The target was an ABC transporter domain-containing protein.

Target sequence: MEKTEEKLLDIQDLRVHFHTRHGVVKAVDGVSFGLERGEVLGIVGESGSGKSVTCLSVLGLLPAPPARIESGRALLAGRDLLTLDAESLRRVRGKSISMIFQEPMTSLNPYLKIGVQLVETLRAHEAIAAEAARARAIRMLDRVGIADAGIRMDGYPHELSGGMRQRVMIAMALLTQPDILIADEPTTALDVTIQAQILELIRELKAEFGMAVILISHAMGVVAEMSDRILVMYAGRVVEQGNPGEIFRHPAHPYTKALIDSMPNPNASADRLPAIAGTPPDLARLPAGCAFAPRCGFARPVCRETDPDERTRPASETPALGAPEALTRPGSPTRSAEPGHAFRCHVDI

Starting minibinder sequence: MTKEEFEKIIKEFEEKNHQVLQDLDYKDFDEEKIKEVELEALKKLVDLIKENADTMSEEEVIDYINGLHEAMEKHRNLIKILSN

Here is the predicted structure of the unmutated complex.
Amino acid sequence: MEKTEEKLLDIQDLRVHFHTRHGVVKAVDGVSFGLERGEVLGIVGESGSGKSVTCLSVLGLLPAPPARIESGRALLAGRDLLTLDAESLRRVRGKSISMIFQEPMTSLNPYLKIGVQLVETLRAHEAIAAEAARARAIRMLDRVGIADAGIRMDGYPHELSGGMRQRVMIAMALLTQPDILIADEPTTALDVTIQAQILELIRELKAEFGMAVILISHAMGVVAEMSDRILVMYAGRVVEQGNPGEIFRHPAHPYTKALIDSMPNPNASADRLPAIAGTPPDLARLPAGCAFAPRCGFARPVCRETDPDERTRPASETPALGAPEALTRPGSPTRSAEPGHAFRCHVDI
Amino acid sequence: MTKEEFEKIIKEFEEKNHQVLQDLDYKDFDEEKIKEVELEALKKLVDLIKENADTMSEEEVIDYINGLHEAMEKHRNLIKILSN
Repeated sequence: MEKTEEKLLDIQDLRVHFHTRHGVVKAVDGVSFGLERGEVLGIVGESGSGKSVTCLSVLGLLPAPPARIESGRALLAGRDLLTLDAESLRRVRGKSISMIFQEPMTSLNPYLKIGVQLVETLRAHEAIAAEAARARAIRMLDRVGIADAGIRMDGYPHELSGGMRQRVMIAMALLTQPDILIADEPTTALDVTIQAQILELIRELKAEFGMAVILISHAMGVVAEMSDRILVMYAGRVVEQGNPGEIFRHPAHPYTKALIDSMPNPNASADRLPAIAGTPPDLARLPAGCAFAPRCGFARPVCRETDPDERTRPASETPALGAPEALTRPGSPTRSAEPGHAFRCHVDI
Repeated sequence: MTKEEFEKIIKEFEEKNHQVLQDLDYKDFDEEKIKEVELEALKKLVDLIKENADTMSEEEVIDYINGLHEAMEKHRNLIKILSN
């Protein structure tokens, strides 16, 4: 008897372009990946790699036009999100899939009291009396570390510090205990001490609710520490994926290697963040072949001519660096297929 | 009851904001023009709520305010993506 792996989220050949006066920007151009129940999937890459567009587009959080979903499917437990009308998709947002953003005011409505928004979120998705919804909202605010939660219910978002707004955004996203949390750069605007607190809060709540997480970040260290699996995106495509241990010890794509090599040194000055040499490509004018070739120290002539095929490596038994223990989810498929370290590069590095 | 008027406000906002974004080459967005379009839409929503206060439930008012906020944030998401 084979355990049928029903992916919680299954993105299949997603293509999302922006049709602008100045050309067609291929922001996402053939992205495929799955998410298992209870899995933490990290998506990493520079700005413009398609990380956020992938998630925002399937949730209907980009204007269309100029955004246009050219092709693909986004299956949530078998239901294709891309076929839903706006009202149906809105019901998915905030119940099955919740998203938190780098900027809390993307979620928090500045024109409404905090308590009004939290209670409305619950009552939009659950048959719950107003008094019970208020009590539950207060408990969630307390859980995320908001002092005097009952009093804060009657305040507005502008009355809070940036860190408090972040915690309220997290509370609102988790109030309905979603199956999936998408966290888009949740700590990038925060100082290092607050970053650690927010990441630990997310880890604790993920364990408490048993939800799956998509963590979008440009910081490989954060992704490696938090994630069961990493996707590396470049120029609207997935260029590498694998568990953190495989990715860090044996990066297969030169871009992935460059991301790892550019990680901050703990003893180094913090005056400037490391950066990968060169500039990201113009997504309206992608070069022939591998999009990273102009910036790649391993480039060969074929890299400038032919788009690389996907290649795989055998899975490693080396424990993933900073990966969470996966001991609570036994029962992997009985098939002999090994989960692979996959990448799109012509060269063996 | 006022759903058609609200949807017209949203559609008008989306069309005007789209025009502003096309004019800006997405890298050099004009914050003042974007704010102007947002404020115009907000004023129309407030007027709609005032004109219909006696017949609107609190839930309807909240829904329309959230709907406009979502529309505004969709366009600001796009600006962040394309200007980076």

All structures and binding outcomes here were predicted by computation, and none was measured in an assay.

## Round 1: E73V

E73V, in binder helix 3, was predicted to be beneficial and became the reference, the design on which further replacements were built and judged. Both side chains rested against target Thr106, so the gain may have come from removing a charge that was costly to bury. It came even though binder His18 lost its contacts with target Pro65 and Pro66.

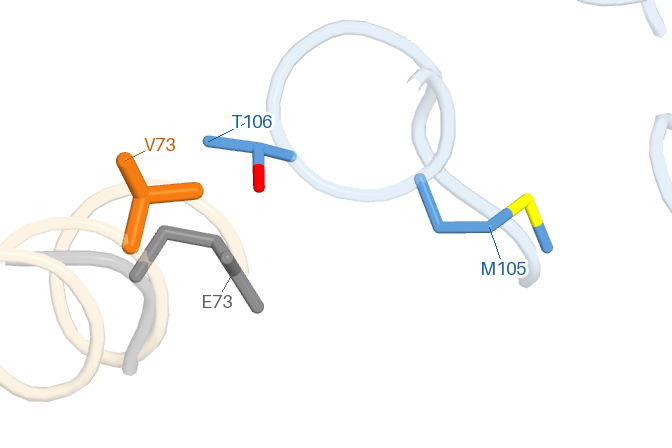
E73V beside target Met105 and Thr106, with the old side chain gray, the new one orange and target residues blue. In every panel, a dashed line is a polar contact in that particular model; the text follows the consensus of the predictions, so the two can differ.

## Round 2: L42V/D63N/K74N

L42V/D63N/K74N scored level with the reference and was not kept. In binder helix 2, the smaller Val42 still reached target Tyr111. In helix 3, Asn63 removed a negative charge near target Glu120, while Asn74 lay against target Leu61 and Pro63 instead of Leu61 and Leu62. Easing the apparent repulsion brought no net gain in this combination.

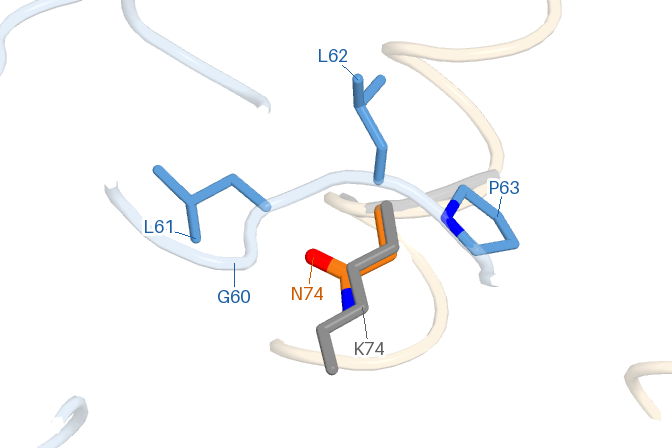
K74N with target Gly60, Leu61, Leu62 and Pro63.

## Round 3: H69Q/E70Y

The helix 3 pair H69Q/E70Y was predicted to be neutral, leaving the reference unchanged. Binder His69 had hydrogen-bonded to the target backbone at Met105 and Leu108, and glutamine kept only the first bond. Binder Tyr70 exchanged salt bridges with target Arg90 and Arg93 for packing against Leu61 and Arg93 and a hydrogen bond to the Gly60 backbone, possibly an even trade.

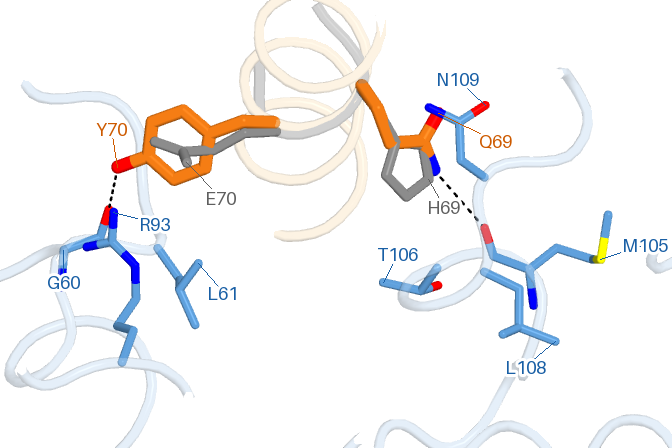
H69Q/E70Y with target Gly60, Leu61, Arg93, Met105 and Leu108.

## Round 4: L24A/I81V/N84Q

L24A/I81V/N84Q was expected to enhance affinity and was carried forward. Binder Val81, in helix 3, retained isoleucine's contacts with target Phe18 and Val53. In the binder's loops, Ala24 only grazed target Arg21, and Gln84 gave up asparagine's hydrogen bond to the target Ser47 backbone. These contacts did not explain the improvement.

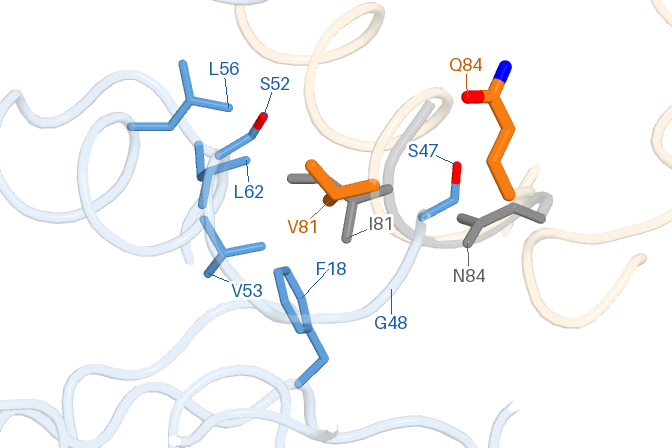
I81V/N84Q near target Phe18, Ser47, Gly48 and Val53.

## Round 5: L21I/L78A

L21I/L78A scored above the reference and took its place. In binder helix 1, Ile21 reached target Pro66, whereas leucine had made no lasting contact. In helix 3, Ala78 kept target Pro63 but let go of Phe18 and Pro66. Binder Gln22 also gained hydrogen bonds to the target backbone at His19 and Arg21. Together, the replacements may have let helix 1 settle more favorably against the target.

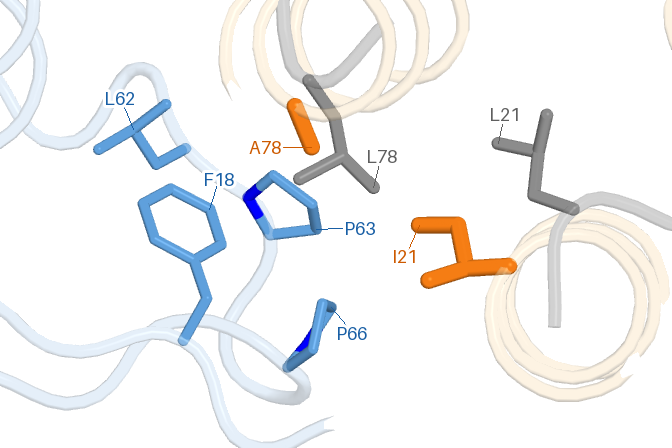
L21I/L78A with target Phe18, Leu62, Pro63 and Pro66.

## Round 6: E70M

On its own, E70M was expected to leave affinity unchanged, and it was set aside. The helix 3 methionine leaned on target Leu61 in place of glutamate's salt bridges to target Arg90 and Arg93. Either the nonpolar contact compensated, or the bridges contributed little, as is common when water competes for the charges.

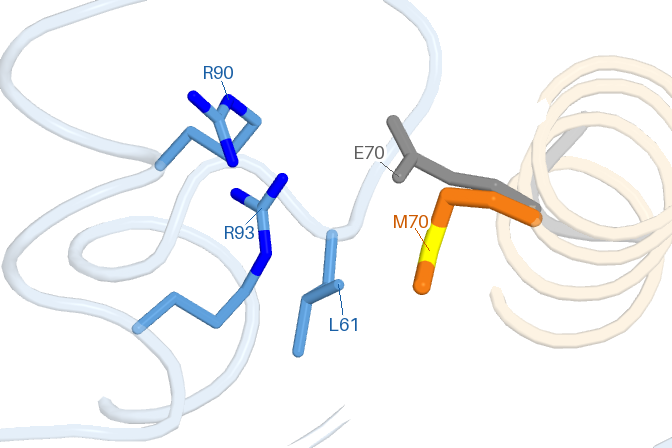
E70M with target Leu61, Arg90 and Arg93.

## Round 7: H69Y/K74A/N77F

Three helix 3 replacements, H69Y/K74A/N77F, were predicted to be neutral together and were not adopted. Binder Tyr69 kept the bond to target Met105 and added contacts with Pro110 and Tyr111. Binder Phe77 gained target Phe101 and Thr106 but lost the hydrogen bond to the Leu61 backbone. Binder Ala74 largely withdrew from the target, and Glu70 lost its salt bridges, perhaps offsetting the added aromatic packing.

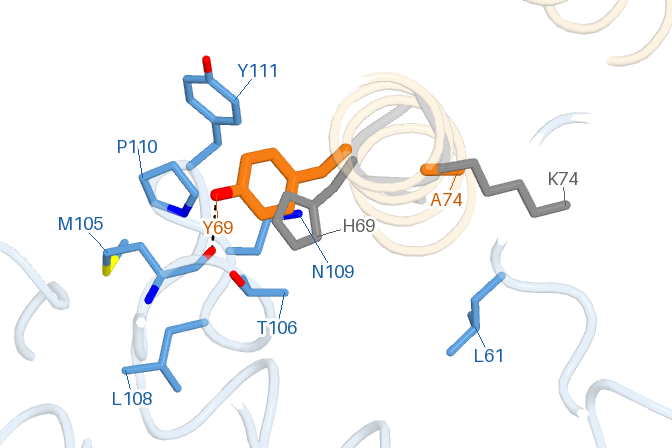
H69Y/K74A near target Leu61, Met105, Asn109, Pro110 and Tyr111.

## Round 8: L42K/Q84F

With L42K/Q84F, the design scored about the same as the reference, which stayed. Lys42 in binder helix 2 preserved the packing against target Tyr111 and added a hydrogen bond to it. At the binder's C-terminus, Phe84 covered target Ser47 and Gly48 but lost glutamine's bond to the Gly48 backbone. The bond from binder Asn66 to target Asn109 also disappeared, with no net penalty.

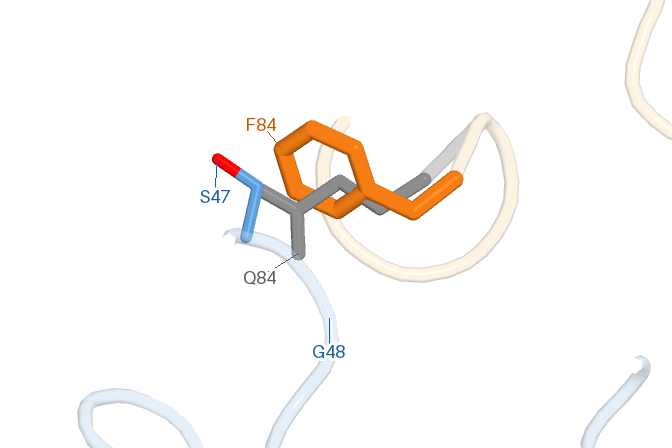
Q84F beside target Ser47 and Gly48.

## Round 9: D25A/N66V

D25A/N66V was predicted to be strongly deleterious and was rejected. Ala25, in a binder loop, picked up target Thr20 and Pro66. In helix 3, Val66 could not reproduce asparagine's hydrogen bond to target Asn109, and the backbone of binder Ile65 lost its bond to that residue too. A nonpolar, beta-branched side chain may have suited this polar spot poorly, though its effect could not be separated from that of D25A.

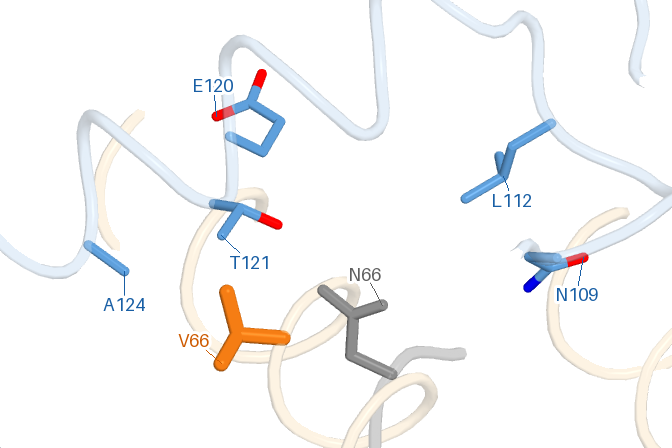
N66V with target Asn109, Glu120, Thr121 and Ala124.

## Round 10: N66E/V73A

No change in affinity was expected from N66E/V73A, both in helix 3, and the reference stood. Binder Glu66 lost the bond to target Asn109, lying instead against Leu112 and near the like-charged Glu120. This suggested that polarity at position 66 mattered more than that particular bond. Binder Ala73 still touched target Thr106, consistent with a small uncharged residue being enough there.

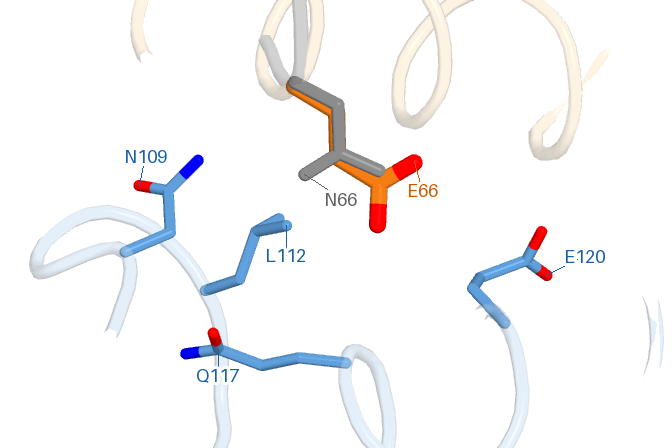
N66E with target Asn109, Leu112, Gln117 and Glu120.

## Round 11: I62E/D63E/V81F

I62E/D63E/V81F scored on a par with the reference and went no further. Along binder helix 3, Glu62 kept contact with target Val116 but brought a negative charge near Glu120, while Glu63 made no lasting contact. Binder Phe81 extended beyond target Phe18 and Val53 to Val25, Ala27, Gly48 and Leu283. The site evidently had room for a ring, although repulsion at position 62 may have masked any benefit.

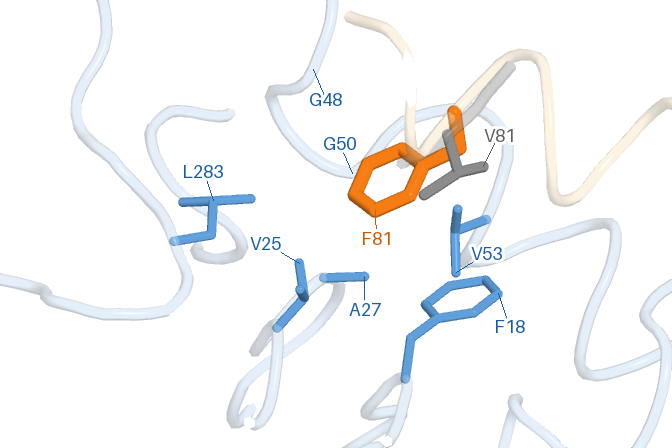
V81F among target Phe18, Val25, Ala27, Val53 and Leu283.

## Round 12: Y26L/V37I/K80I

The prediction for Y26L/V37I/K80I was neutral, so it was not retained. In the binder loop, Tyr26 had packed and hydrogen-bonded with target His22 and Asp282, whereas leucine merely brushed His22. Binder Ile80 lost lysine's bond to target Gln102, and position 37 in helix 2 stayed off the interface. The contacts did not show why these losses were tolerated.

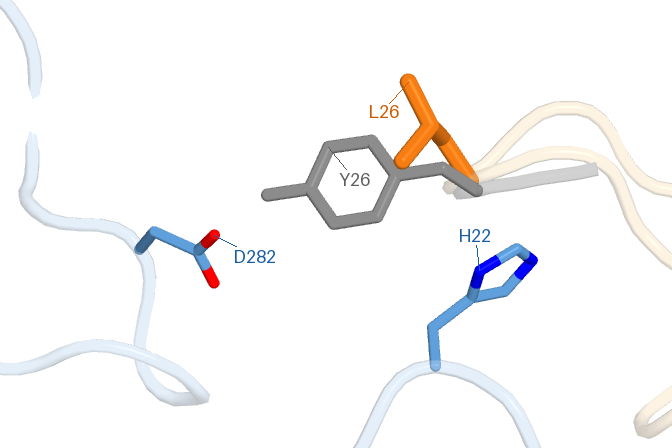
Y26L with target His22 and Asp282.

## Round 13: N66D/E70R

N66D/E70R scored neither above nor below the reference and was dropped. In binder helix 3, Asp66 no longer hydrogen-bonded to target Asn109, and Arg70 put a positive charge beside target Arg90 and Arg93, formerly salt-bridge partners. Tolerance of even this reversal suggested that charge pairing there counted for little.

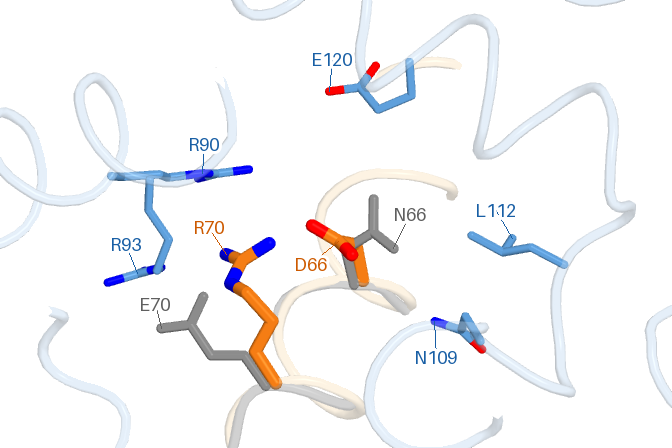
N66D/E70R near target Arg90, Arg93 and Asn109.

## Round 14: F13H/E15K/K80E

F13H/E15K/K80E was predicted to be neutral, and the reference remained. Binder positions 13 and 15, in helix 1, had no persistent target contact before or after. In helix 3, Glu80 forfeited lysine's hydrogen bond to target Gln102, again without an evident cost.

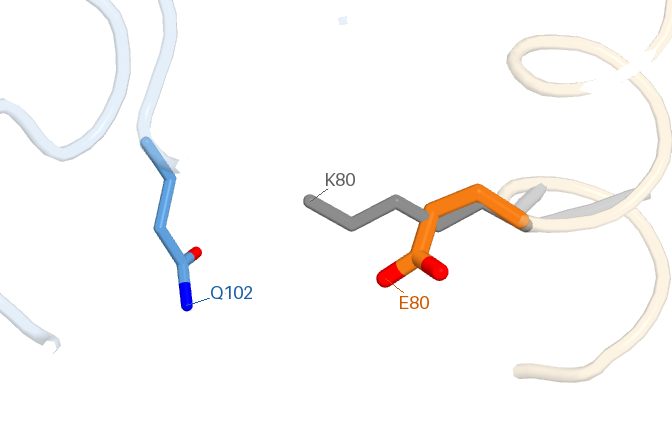
K80E and target Gln102.

## Round 15: K80A

The single replacement K80A was expected to leave affinity about where it was and was not kept. Alanine removed the helix 3 hydrogen bond to target Gln102 with no other replacement to compensate, the clearest sign that this bond was dispensable.

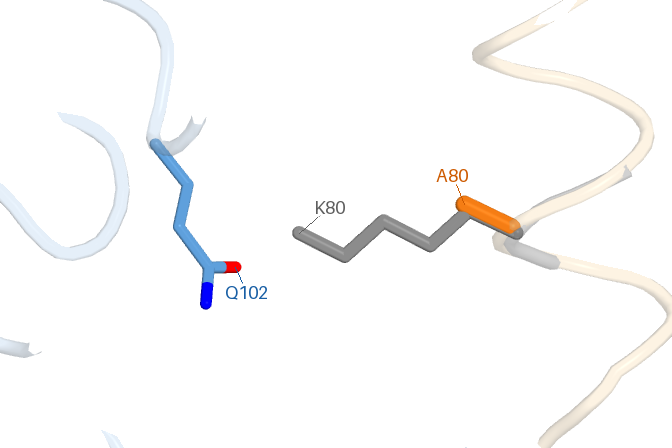
K80A and target Gln102.

## Round 16: I62W/I65M/K74E

I62W/I65M/K74E, all in helix 3, was expected to reduce affinity and was discarded. Binder Trp62 added target Thr121 to its contacts, while binder Glu74 kept target Leu61 but lost Leu62. Binder Met65 reached target Tyr111 as well as Leu112, but both its backbone and binder Asn66 lost their hydrogen bonds to target Asn109. The new side chains may have displaced this end of the helix, though no single replacement could be blamed.

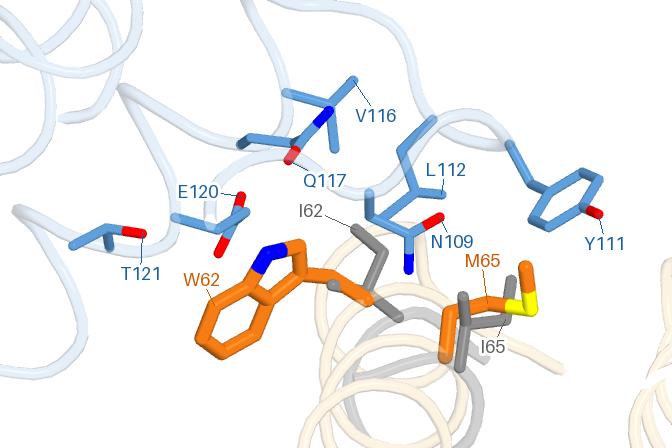
I62W/I65M with target Asn109, Tyr111, Leu112, Val116 and Thr121.

## The best design and what the target favored

The best design combined E73V, L24A/I81V/N84Q and L21I/L78A. It scored far above the start, and its interface was predicted with confidence.

Final sequence: MTKEEFEKIIKEFEEKNHQVIQDADYKDFDEEKIKEVELEALKKLVDLIKENADTMSEEEVIDYINGLHEAMVKHRNAIKVLSQ

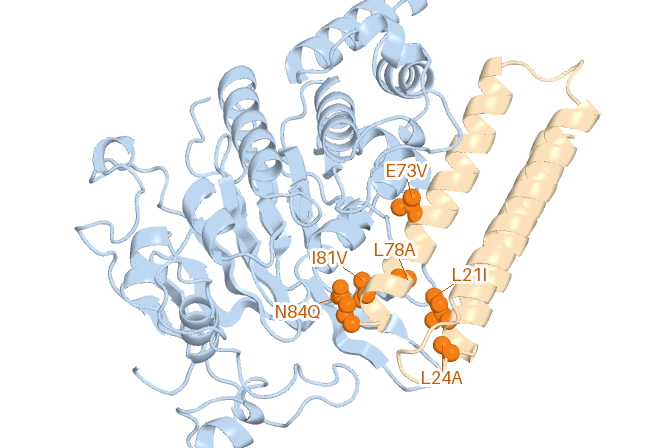
The final complex, with the target pale blue, the binder pale orange and side chains differing from the start as orange spheres.

Binder helix 3 carried most of the modelled interface. The predictions favored a small uncharged residue over glutamate at position 73, facing target Thr106, and a hydrophobic one at 81, facing target Phe18 and Val53. They also favored binder Ile21 and Ala78 as a pair against target Pro66 and Pro63, with binder Gln22 bonded to the target backbone.

Around target Asn109, the predictions favored keeping binder Ile62 and Ile65 with a polar residue at 66. Both deleterious combinations lost the two hydrogen bonds to Asn109, whereas losing either alone was tolerated. Valine at 66 and the Trp62/Met65 pair therefore looked best avoided, although each was tested only alongside another replacement. Binder positions 70 and 80 accepted varied chemistry, and combinations adding aromatic rings at 69, 77, 81 or 84 brought no predicted gain.